# Designing a helical minibinder against YabP

A site made largely of β-strands poses a mixed chemical problem: nonpolar side chains lie beside charged ones and beside backbone groups that need hydrogen-bond partners. A binder that displaces water from such a surface has to accommodate them all. Here the surface belongs to sporulation protein YabP from Alicyclobacillus, and the binder is a helical protein of 89 residues.

Target sequence, possibly a single domain of the protein: MGVLGLSAQDAHHVRLIGRTALEITGVERVSSFDVNAFELVTTLGNLYIEGESLHMKQFDVESGLVRIEGNISALQYADDSKRKGFARRLLR

Starting binder sequence: MDRERLRELARELFEVVAEYEEQGVDLMFLMKAVVAVQVALRGGEEEPREAIRELLEVDEKVKKMKIPKDSELYKRMMRLIEEIRELLQ

Predicted complex (target, then binder):
């Protein structure tokens, strides 16, 4: 089932519904989260999510599924230089 | 420790905490501790033990909250935390 190269691309999907519900697959690690931000490591890079009243509604570490509800204002993937700066602001 | 049992207990506790949050009860601090246990299970032997100790420290805060303690959901939450504590010995 599924070629590994295609699996890596097919494993990470983001579905944003009404800016109030967010379903993410291909999540390898949840680095941090609170009501304003989530920091996720995905198979296609680090993903930073910003918003208000954010809550984790589902987390399946084995399948790599995360569902978030709240008011979503931003999603951002980071490269090496942007990742370091962005992560510092979230962790402070 | 019995890592498969811990994994199942942590998943069940996640569901209970998420249900409380759906009801508007602010348990983000507990959700963070539960997720930390699930993440720690990908590490070595000490990571899950440390994550459980953190979870048990926040348990006292949960007991001080004004949550109906005779509800079936509260009883289930407390039982899950106790079963997780028992895995430490």
């Amino acid at each position: 089932m599924g070629v590994l190269g295609l699996s890596a691309q097919d494993a990470h999907h983001v579905r944003l519904i009404g800016r109030t519900a967010l379903e993410i697959t291909g999540v390898e690690r949840v680095s941090s989260f609170d009501v304003n931000a989530f920091e996720l490591v995905t198979t296609l890079g680090n993903l930073y999510i910003e918003g208000e009243s954010l809550h984790m509604k589902q987390f399946d570490v084995e399948s790599g599924l995360v569902r978030i509800e709240g008011n979503i204002s931003a999603l951002q993937y980071a490269d090496d230089s942007k990742r370091k700066g962005f992560a510092r602001r979230l962790l402070r | 420790m019995d890592r498969e049992r811990l994994r199942e207990l942590a998943r069940e506790l996640f569901e209970v905490v998420a249900e409380y949050e759906e009801q508007g009860v602010d348990l983000m601090f507990l959700m963070k501790a539960v997720v930390a246990v699930q993440v720690a299970l990908r590490g070595g032997e000490e990571e899950p033990r440390e994550a459980i100790r953190e979870l048990l420290e926040v348990d006292e805060k949960v007991k001080k909250m004004k949550i109906p303690k005779d509800s079936e959901l509260y009883k289930r939450m407390m039982r899950l935390i106790e079963e997780i504590r028992e895995l430490l010995q």

All structures and binding effects here come from computation, not from experiment. Each variant is made from the best design so far, called the parent, and is compared with it. Changes always refer to the binder.

## Helices 1 and 2 against the strands

In the starting design, binder helix 1 runs along the target from His55 to Glu62, with salt bridges from binder Arg7 to target Glu62 and from binder Glu22 to target Lys57. Helix 2 covers target Phe33 and Phe59.

F14Y makes predicted binding far weaker. In the parent, Phe14 on helix 1 rests against target Met56, Lys57, Gln58 and Phe59, whereas the tyrosine variant cannot be placed reliably on the target. Tyrosine adds only a hydroxyl, so the ring tip probably has no room, or no hydrogen-bond partner, for a polar group. The parent stays.

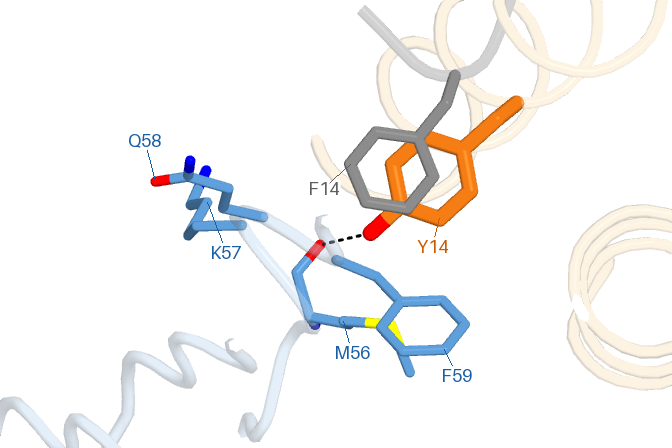
F14Y, with the old side chain in gray, the new one in orange, and target Met56, Lys57, Gln58 and Phe59 in blue. The close-ups each come from a single predicted structure, whose polar contacts are dashed; a bond that most other predictions lack is treated as absent in the text.

M28Y with V39F comes out far behind in the prediction and is dropped. On the parent's helix 2, Met28 lies against target Phe33, Asp34 and Val35, and Val39 meets target Phe59. The variant yields no trustworthy complex. Either aromatic ring may be too bulky or rigid for its place, but their effects cannot be separated.

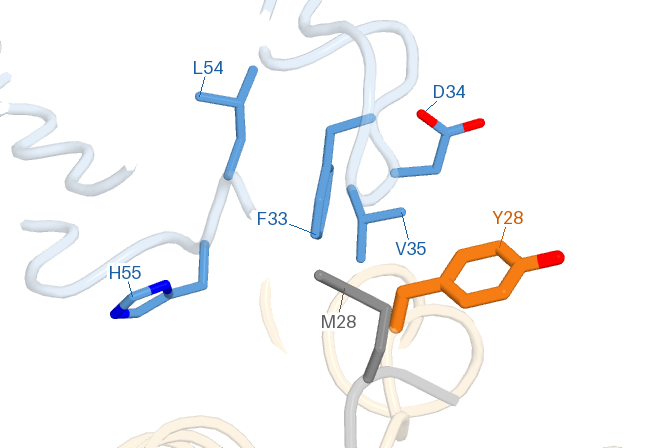
M28Y beside target Phe33, Asp34, Val35, Leu54 and His55.

With V39H, the modelled interface improves, and this variant becomes the parent. Where valine reaches only target Phe59, histidine also lies against target Arg29 and Val30 and hydrogen-bonds to the Val30 backbone. The gain plausibly comes from the imidazole ring, which offers both a flat packing surface and a nitrogen to satisfy the strand's backbone.

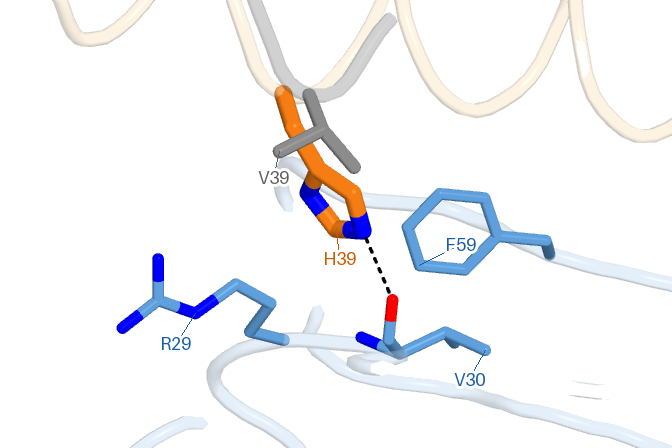
V39H with target Arg29, Val30 and Phe59.

The variant combining R7H, F14Y and K32E is far inferior by the score, so none of these is kept. In the parent, Arg7 pairs with target Glu62, Phe14 covers target Met56 through Phe59, and Lys32 on helix 2 leans on target Phe33 and hydrogen-bonds to its backbone. The variant's placement is too uncertain to give new contacts. Given its earlier result alone, F14Y could account for the loss, leaving the other changes unjudged.

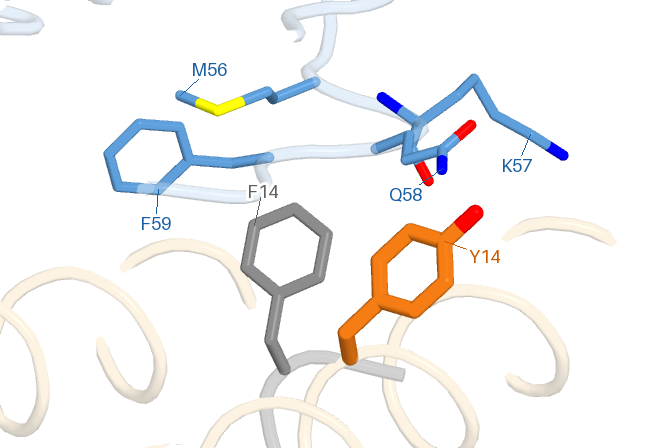
F14Y, with the variant superimposed on the parent's pose, beside target Met56, Lys57, Gln58 and Phe59.

## Around target Phe59 and Val61

Q38F, L55I and K61R together leave predicted binding about the same, and the parent is retained. Binder Gln38 on helix 2 touches target Phe59, and phenylalanine extends that contact to target Val61. Binder positions 55 on helix 3 and 61 on helix 4 make no lasting contact before or after. The added nonpolar contact looks suitable, yet brings no net gain in this combination.

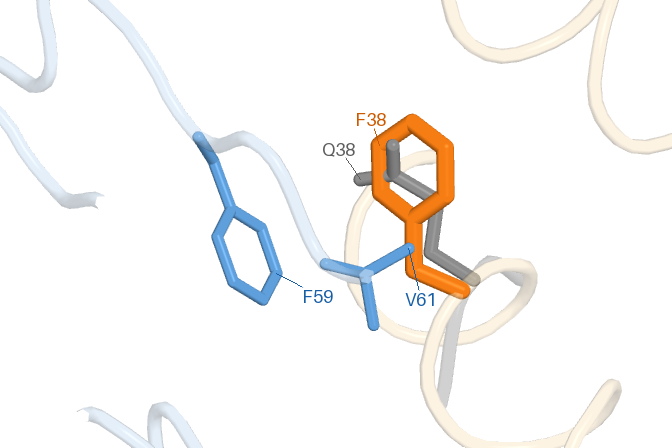
Q38F next to target Phe59 and Val61.

A variant carrying F14D and E21V is predicted to bind far worse and is set aside. Aspartate gives up the ring's contacts with target Met56 through Phe59. Further along helix 1, binder Glu21 only grazes target His55 and Met56, and valine only grazes target Lys57. The salt bridge from binder Glu22 to that lysine also disappears.

Helix 2 picks up contacts, including binder Met31 with target Met56 and a hydrogen bond from binder Gln38 to the target Val61 backbone, but they do not compensate. Replacing a large ring with a short carboxylate, which is costly to take out of water, is the likelier cause, though it is not isolated.

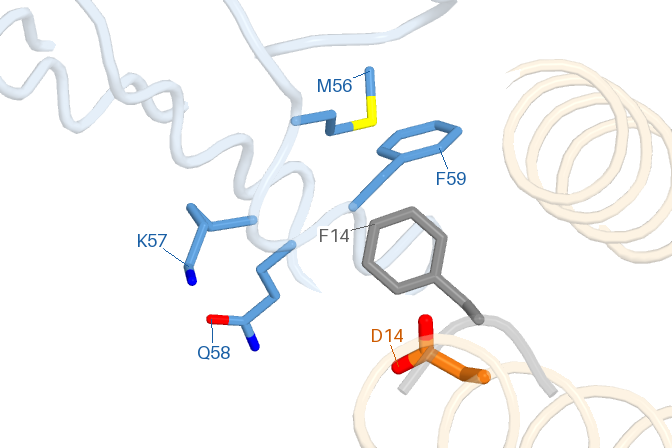
F14D with target Met56, Lys57, Gln58 and Phe59.

Under K32W, V35N and R42N, the modelled interface deteriorates sharply, and the parent stands. All three lie on helix 2. In the parent, Lys32 bonds to the target Phe33 backbone, Val35 nestles among target Phe33, Met56 and Phe59, and Arg42 bonds to the backbones of target Glu28 and Val61. No dependable binding geometry emerges for the variant. A bulky indole at 32, a polar amide in nonpolar surroundings at 35 and a shorter reach at 42 could each contribute.

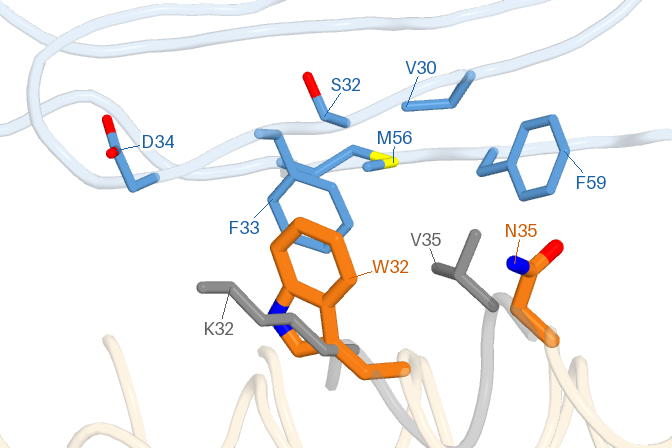
V35N and K32W, with the variant overlaid on the parent's pose, among target Val30, Ser32, Phe33, Asp34, Met56 and Phe59.

Predicted binding is much weaker with F14S and H39Y, and neither carries forward. Binder Ser14 merely brushes target Phe59, in place of the ring's broad contact. Binder Tyr39 keeps the hydrogen bond to the target Val30 backbone and the packing with Arg29 and Phe59, while trading packing on Val30 for Val61. Binder Glu22 also comes near the like-charged target Glu69. Since position 39 retains much of its role, suspicion falls mainly on the serine, although tyrosine is not tested alone.

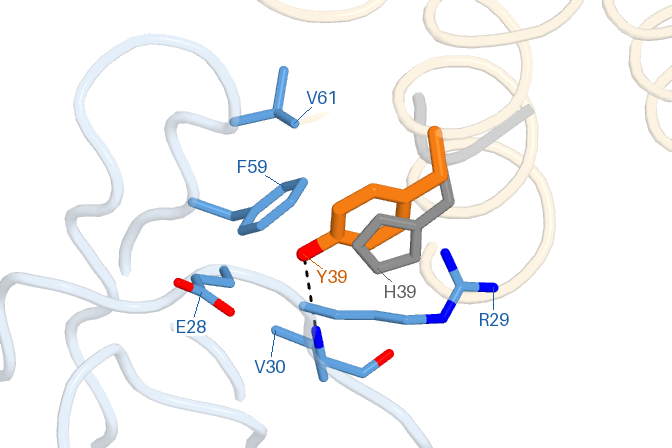
H39Y among target Glu28, Arg29, Val30, Phe59 and Val61.

A18V with Q38F comes out ahead in the prediction, and both changes pass into the parent. On helix 1, binder Ala18 scarcely reaches target Met56 and Lys57, while valine settles against Lys57, whose long side chain offers nonpolar surface. Binder Phe38 again spans target Phe59 and Val61. Elsewhere, binder Glu21, Met28 and Arg42 gain packing with target His55, Val35 and Glu28, respectively. Because Q38F brings no gain in its earlier combination, the valine or the pairing may be responsible, but neither change is isolated.

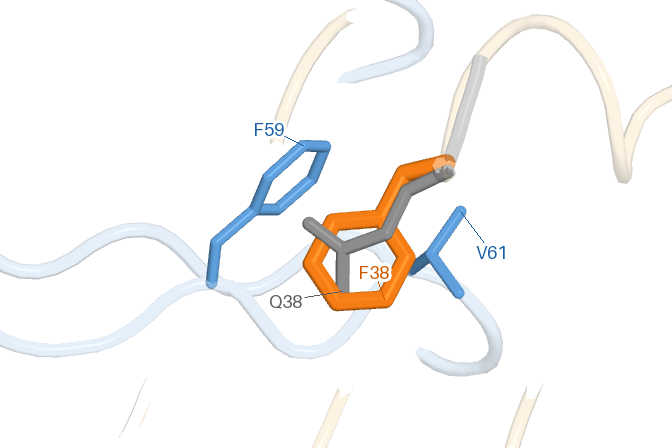
Q38F facing target Phe59 and Val61.

## Target Phe33 and the edges of the site

M31Y and F38Y give a variant that is far inferior by the score and is discarded. On the parent's helix 2, Met31 contacts target Phe33, and Phe38 contacts target Phe59 and Val61. The variant has no reliable bound arrangement to inspect. Each change brings a hydroxyl toward nonpolar target residues, and M31Y also swaps a flexible chain for a rigid ring, so either could spoil the fit.

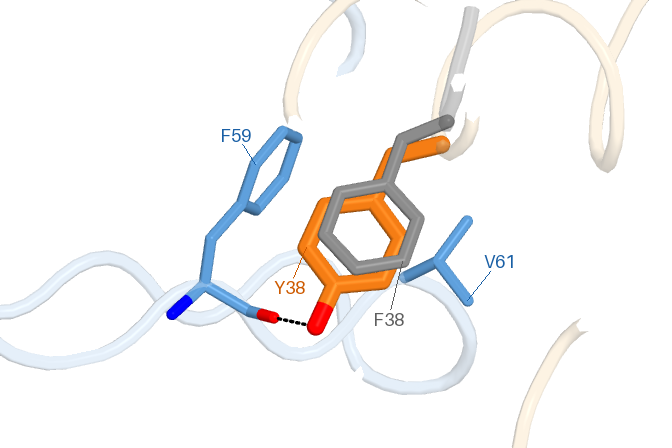
F38Y with target Phe59 and Val61.

With E21Y and K32A, the design is predicted to bind worse, and the parent remains. Binder Tyr21 lies against target His55 as the glutamate does, so its ring finds no new partner. Binder Ala32 still touches target Phe33, but lysine's hydrogen bond to that residue's backbone is gone. The missing bond is a reasonable explanation, though a cost from the tyrosine cannot be excluded.

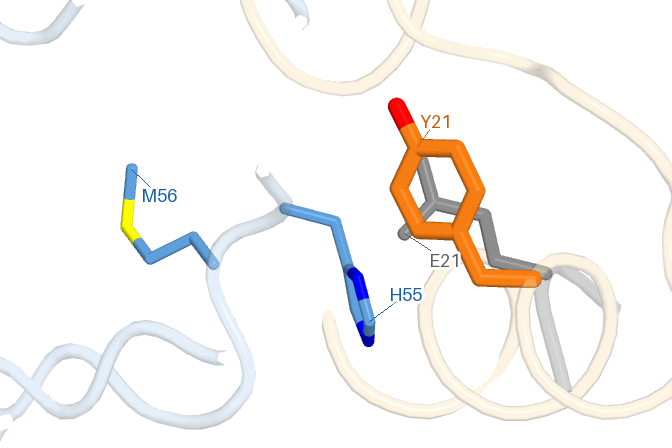
E21Y near target His55 and Met56.

R11E, K32R and P48Y together make predicted binding stronger, and this variant is the new parent. Binder Arg32 keeps lysine's packing and backbone hydrogen bond with target Phe33. Binder positions 11 on helix 1 and 48 on helix 3 have no persistent target contact in either form, and binder Arg42 loses its packing against target Glu28. The contacts do not explain the gain. Arginine may offer better bonding geometry, or removing proline may steady helix 3, but both ideas are conjecture.

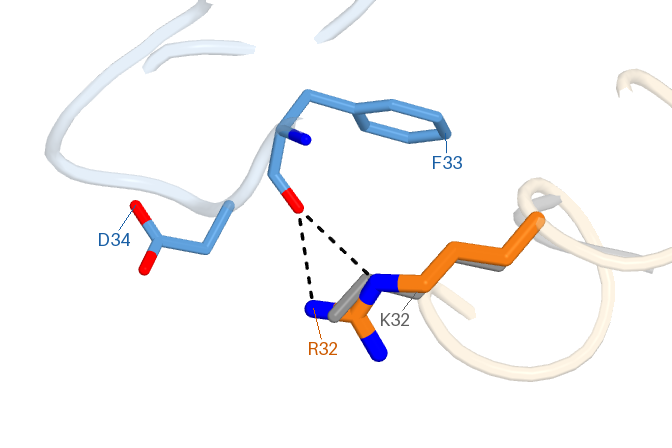
K32R beside target Phe33 and Asp34.

F38R comes out behind in the prediction, so phenylalanine stays. Binder Arg38 still lies against target Phe59 and adds a hydrogen bond to its backbone, but loses the ring's contact with target Val61. In this parent, nonpolar coverage appears to be worth more than a hydrogen bond that brings a charge next to hydrophobic side chains.

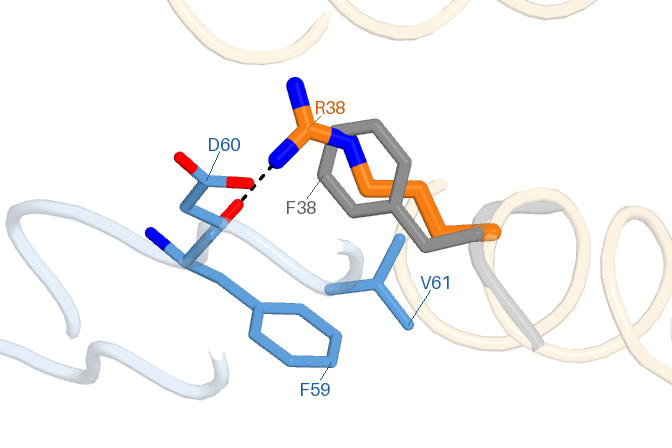
F38R with target Phe59, Asp60 and Val61.

Y48R is about level with the parent by the score and is not adopted. Neither side chain engages the target steadily from helix 3. Binder Val35 gains contact with target Val30, while binder Glu47 loses a salt bridge to target Arg29. These shifts may cancel or may both be minor. The result suggests that the earlier gain involving P48Y does not require tyrosine itself.

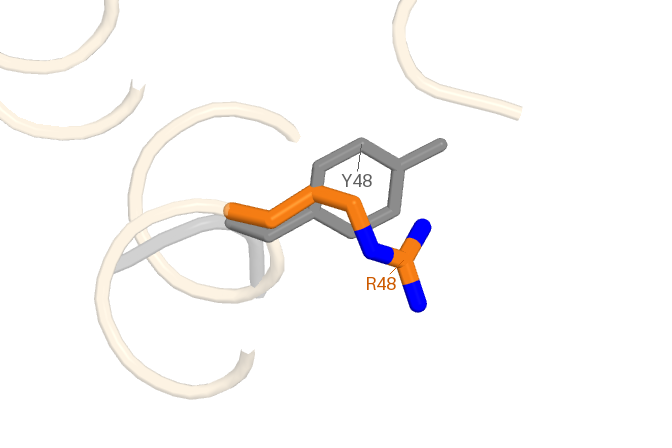
Y48R, with no target residue near enough to be drawn.

## Along target Met56 to Phe59

The modelled interface deteriorates greatly with V18K, M31R and V35L, and the parent is kept. In the parent, Val18 meets target Lys57, Met31 meets target Phe33, and Val35 fits among target Phe33, Met56 and Phe59. The variant cannot be positioned with confidence. Repulsion between lysines, a charge pressed into a nonpolar patch and crowding by the larger leucine are all possible causes.

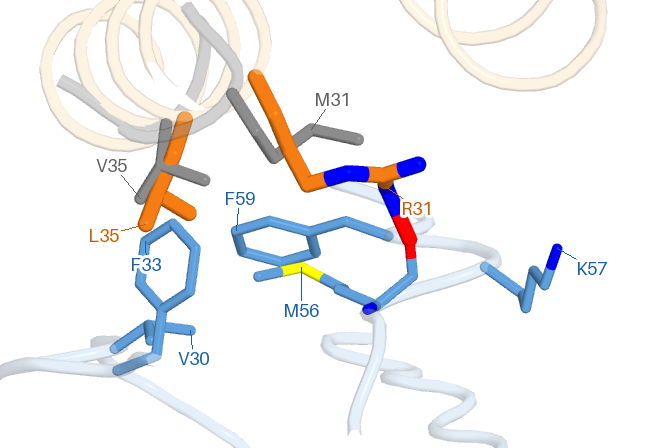
V35L and M31R among target Val30, Phe33, Met56, Lys57 and Phe59.

F14I is predicted to bind worse and is not retained. Isoleucine holds on to target Phe59 but no longer reaches Met56, Lys57 or Gln58. Binder His39 also loses target Phe59, and although binder Arg7 gains contact with target Val61, binder Glu4 and Glu11 approach the like-charged target Glu62 and Asp60. Hydrophobicity alone seems insufficient at position 14, where the ring's length and flatness probably matter too.

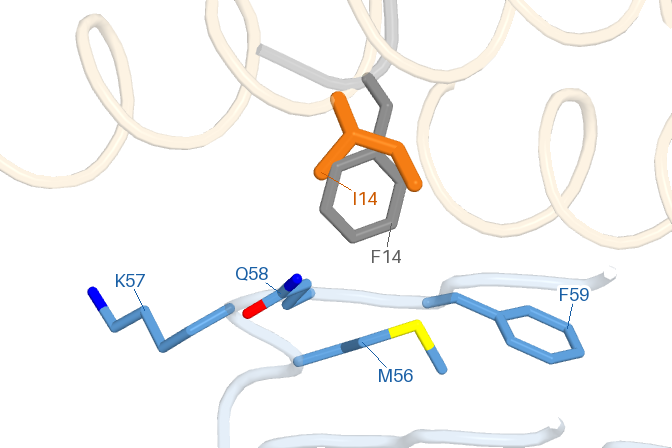
F14I with target Met56, Lys57, Gln58 and Phe59.

## The whole interface

The best design carries R11E, A18V, K32R, Q38F, V39H and P48Y. It is predicted to bind far better than the starting design, and its interface is modelled with confidence.

Final binder sequence: MDRERLRELAEELFEVVVEYEEQGVDLMFLMRAVVAVFHALRGGEEEYREAIRELLEVDEKVKKMKIPKDSELYKRMMRLIEEIRELLQ

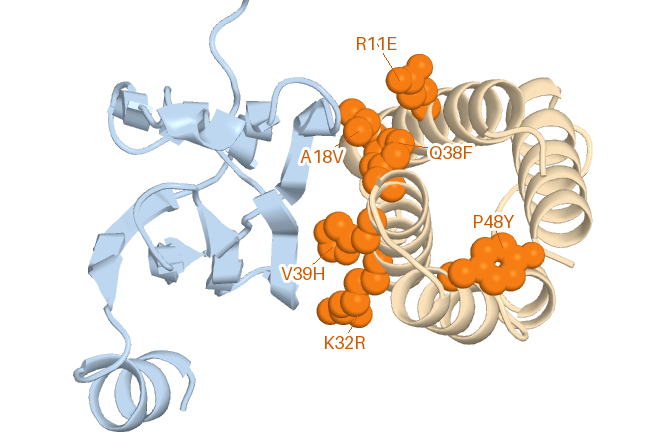
The final complex, with the target pale blue, the binder pale orange and the side chains that differ from the start as orange spheres.

The predictions favor phenylalanine at binder position 14, lying along target Met56 to Phe59, and histidine at 39, where it combines packing with a hydrogen bond to the target Val30 backbone. Around them, the favored binder presents nonpolar side chains: Val18 to target Lys57, Met28, Met31 and Val35 to target Phe33, and Phe38 to target Phe59 and Val61. Long hydrogen-bond donors, binder Arg32 and Arg42, reach the backbones of target Phe33 and Glu28. Support for these surrounding positions comes mostly from combined changes and is less certain.

The predictions disfavor an added hydroxyl or a smaller side chain at binder position 14, and arginine at 38. More tentatively, they disfavor extra bulk, polarity or charge at 28, 31 and 35. Overall they favor a closely fitted nonpolar center, bordered by polar groups that reach the target's backbone.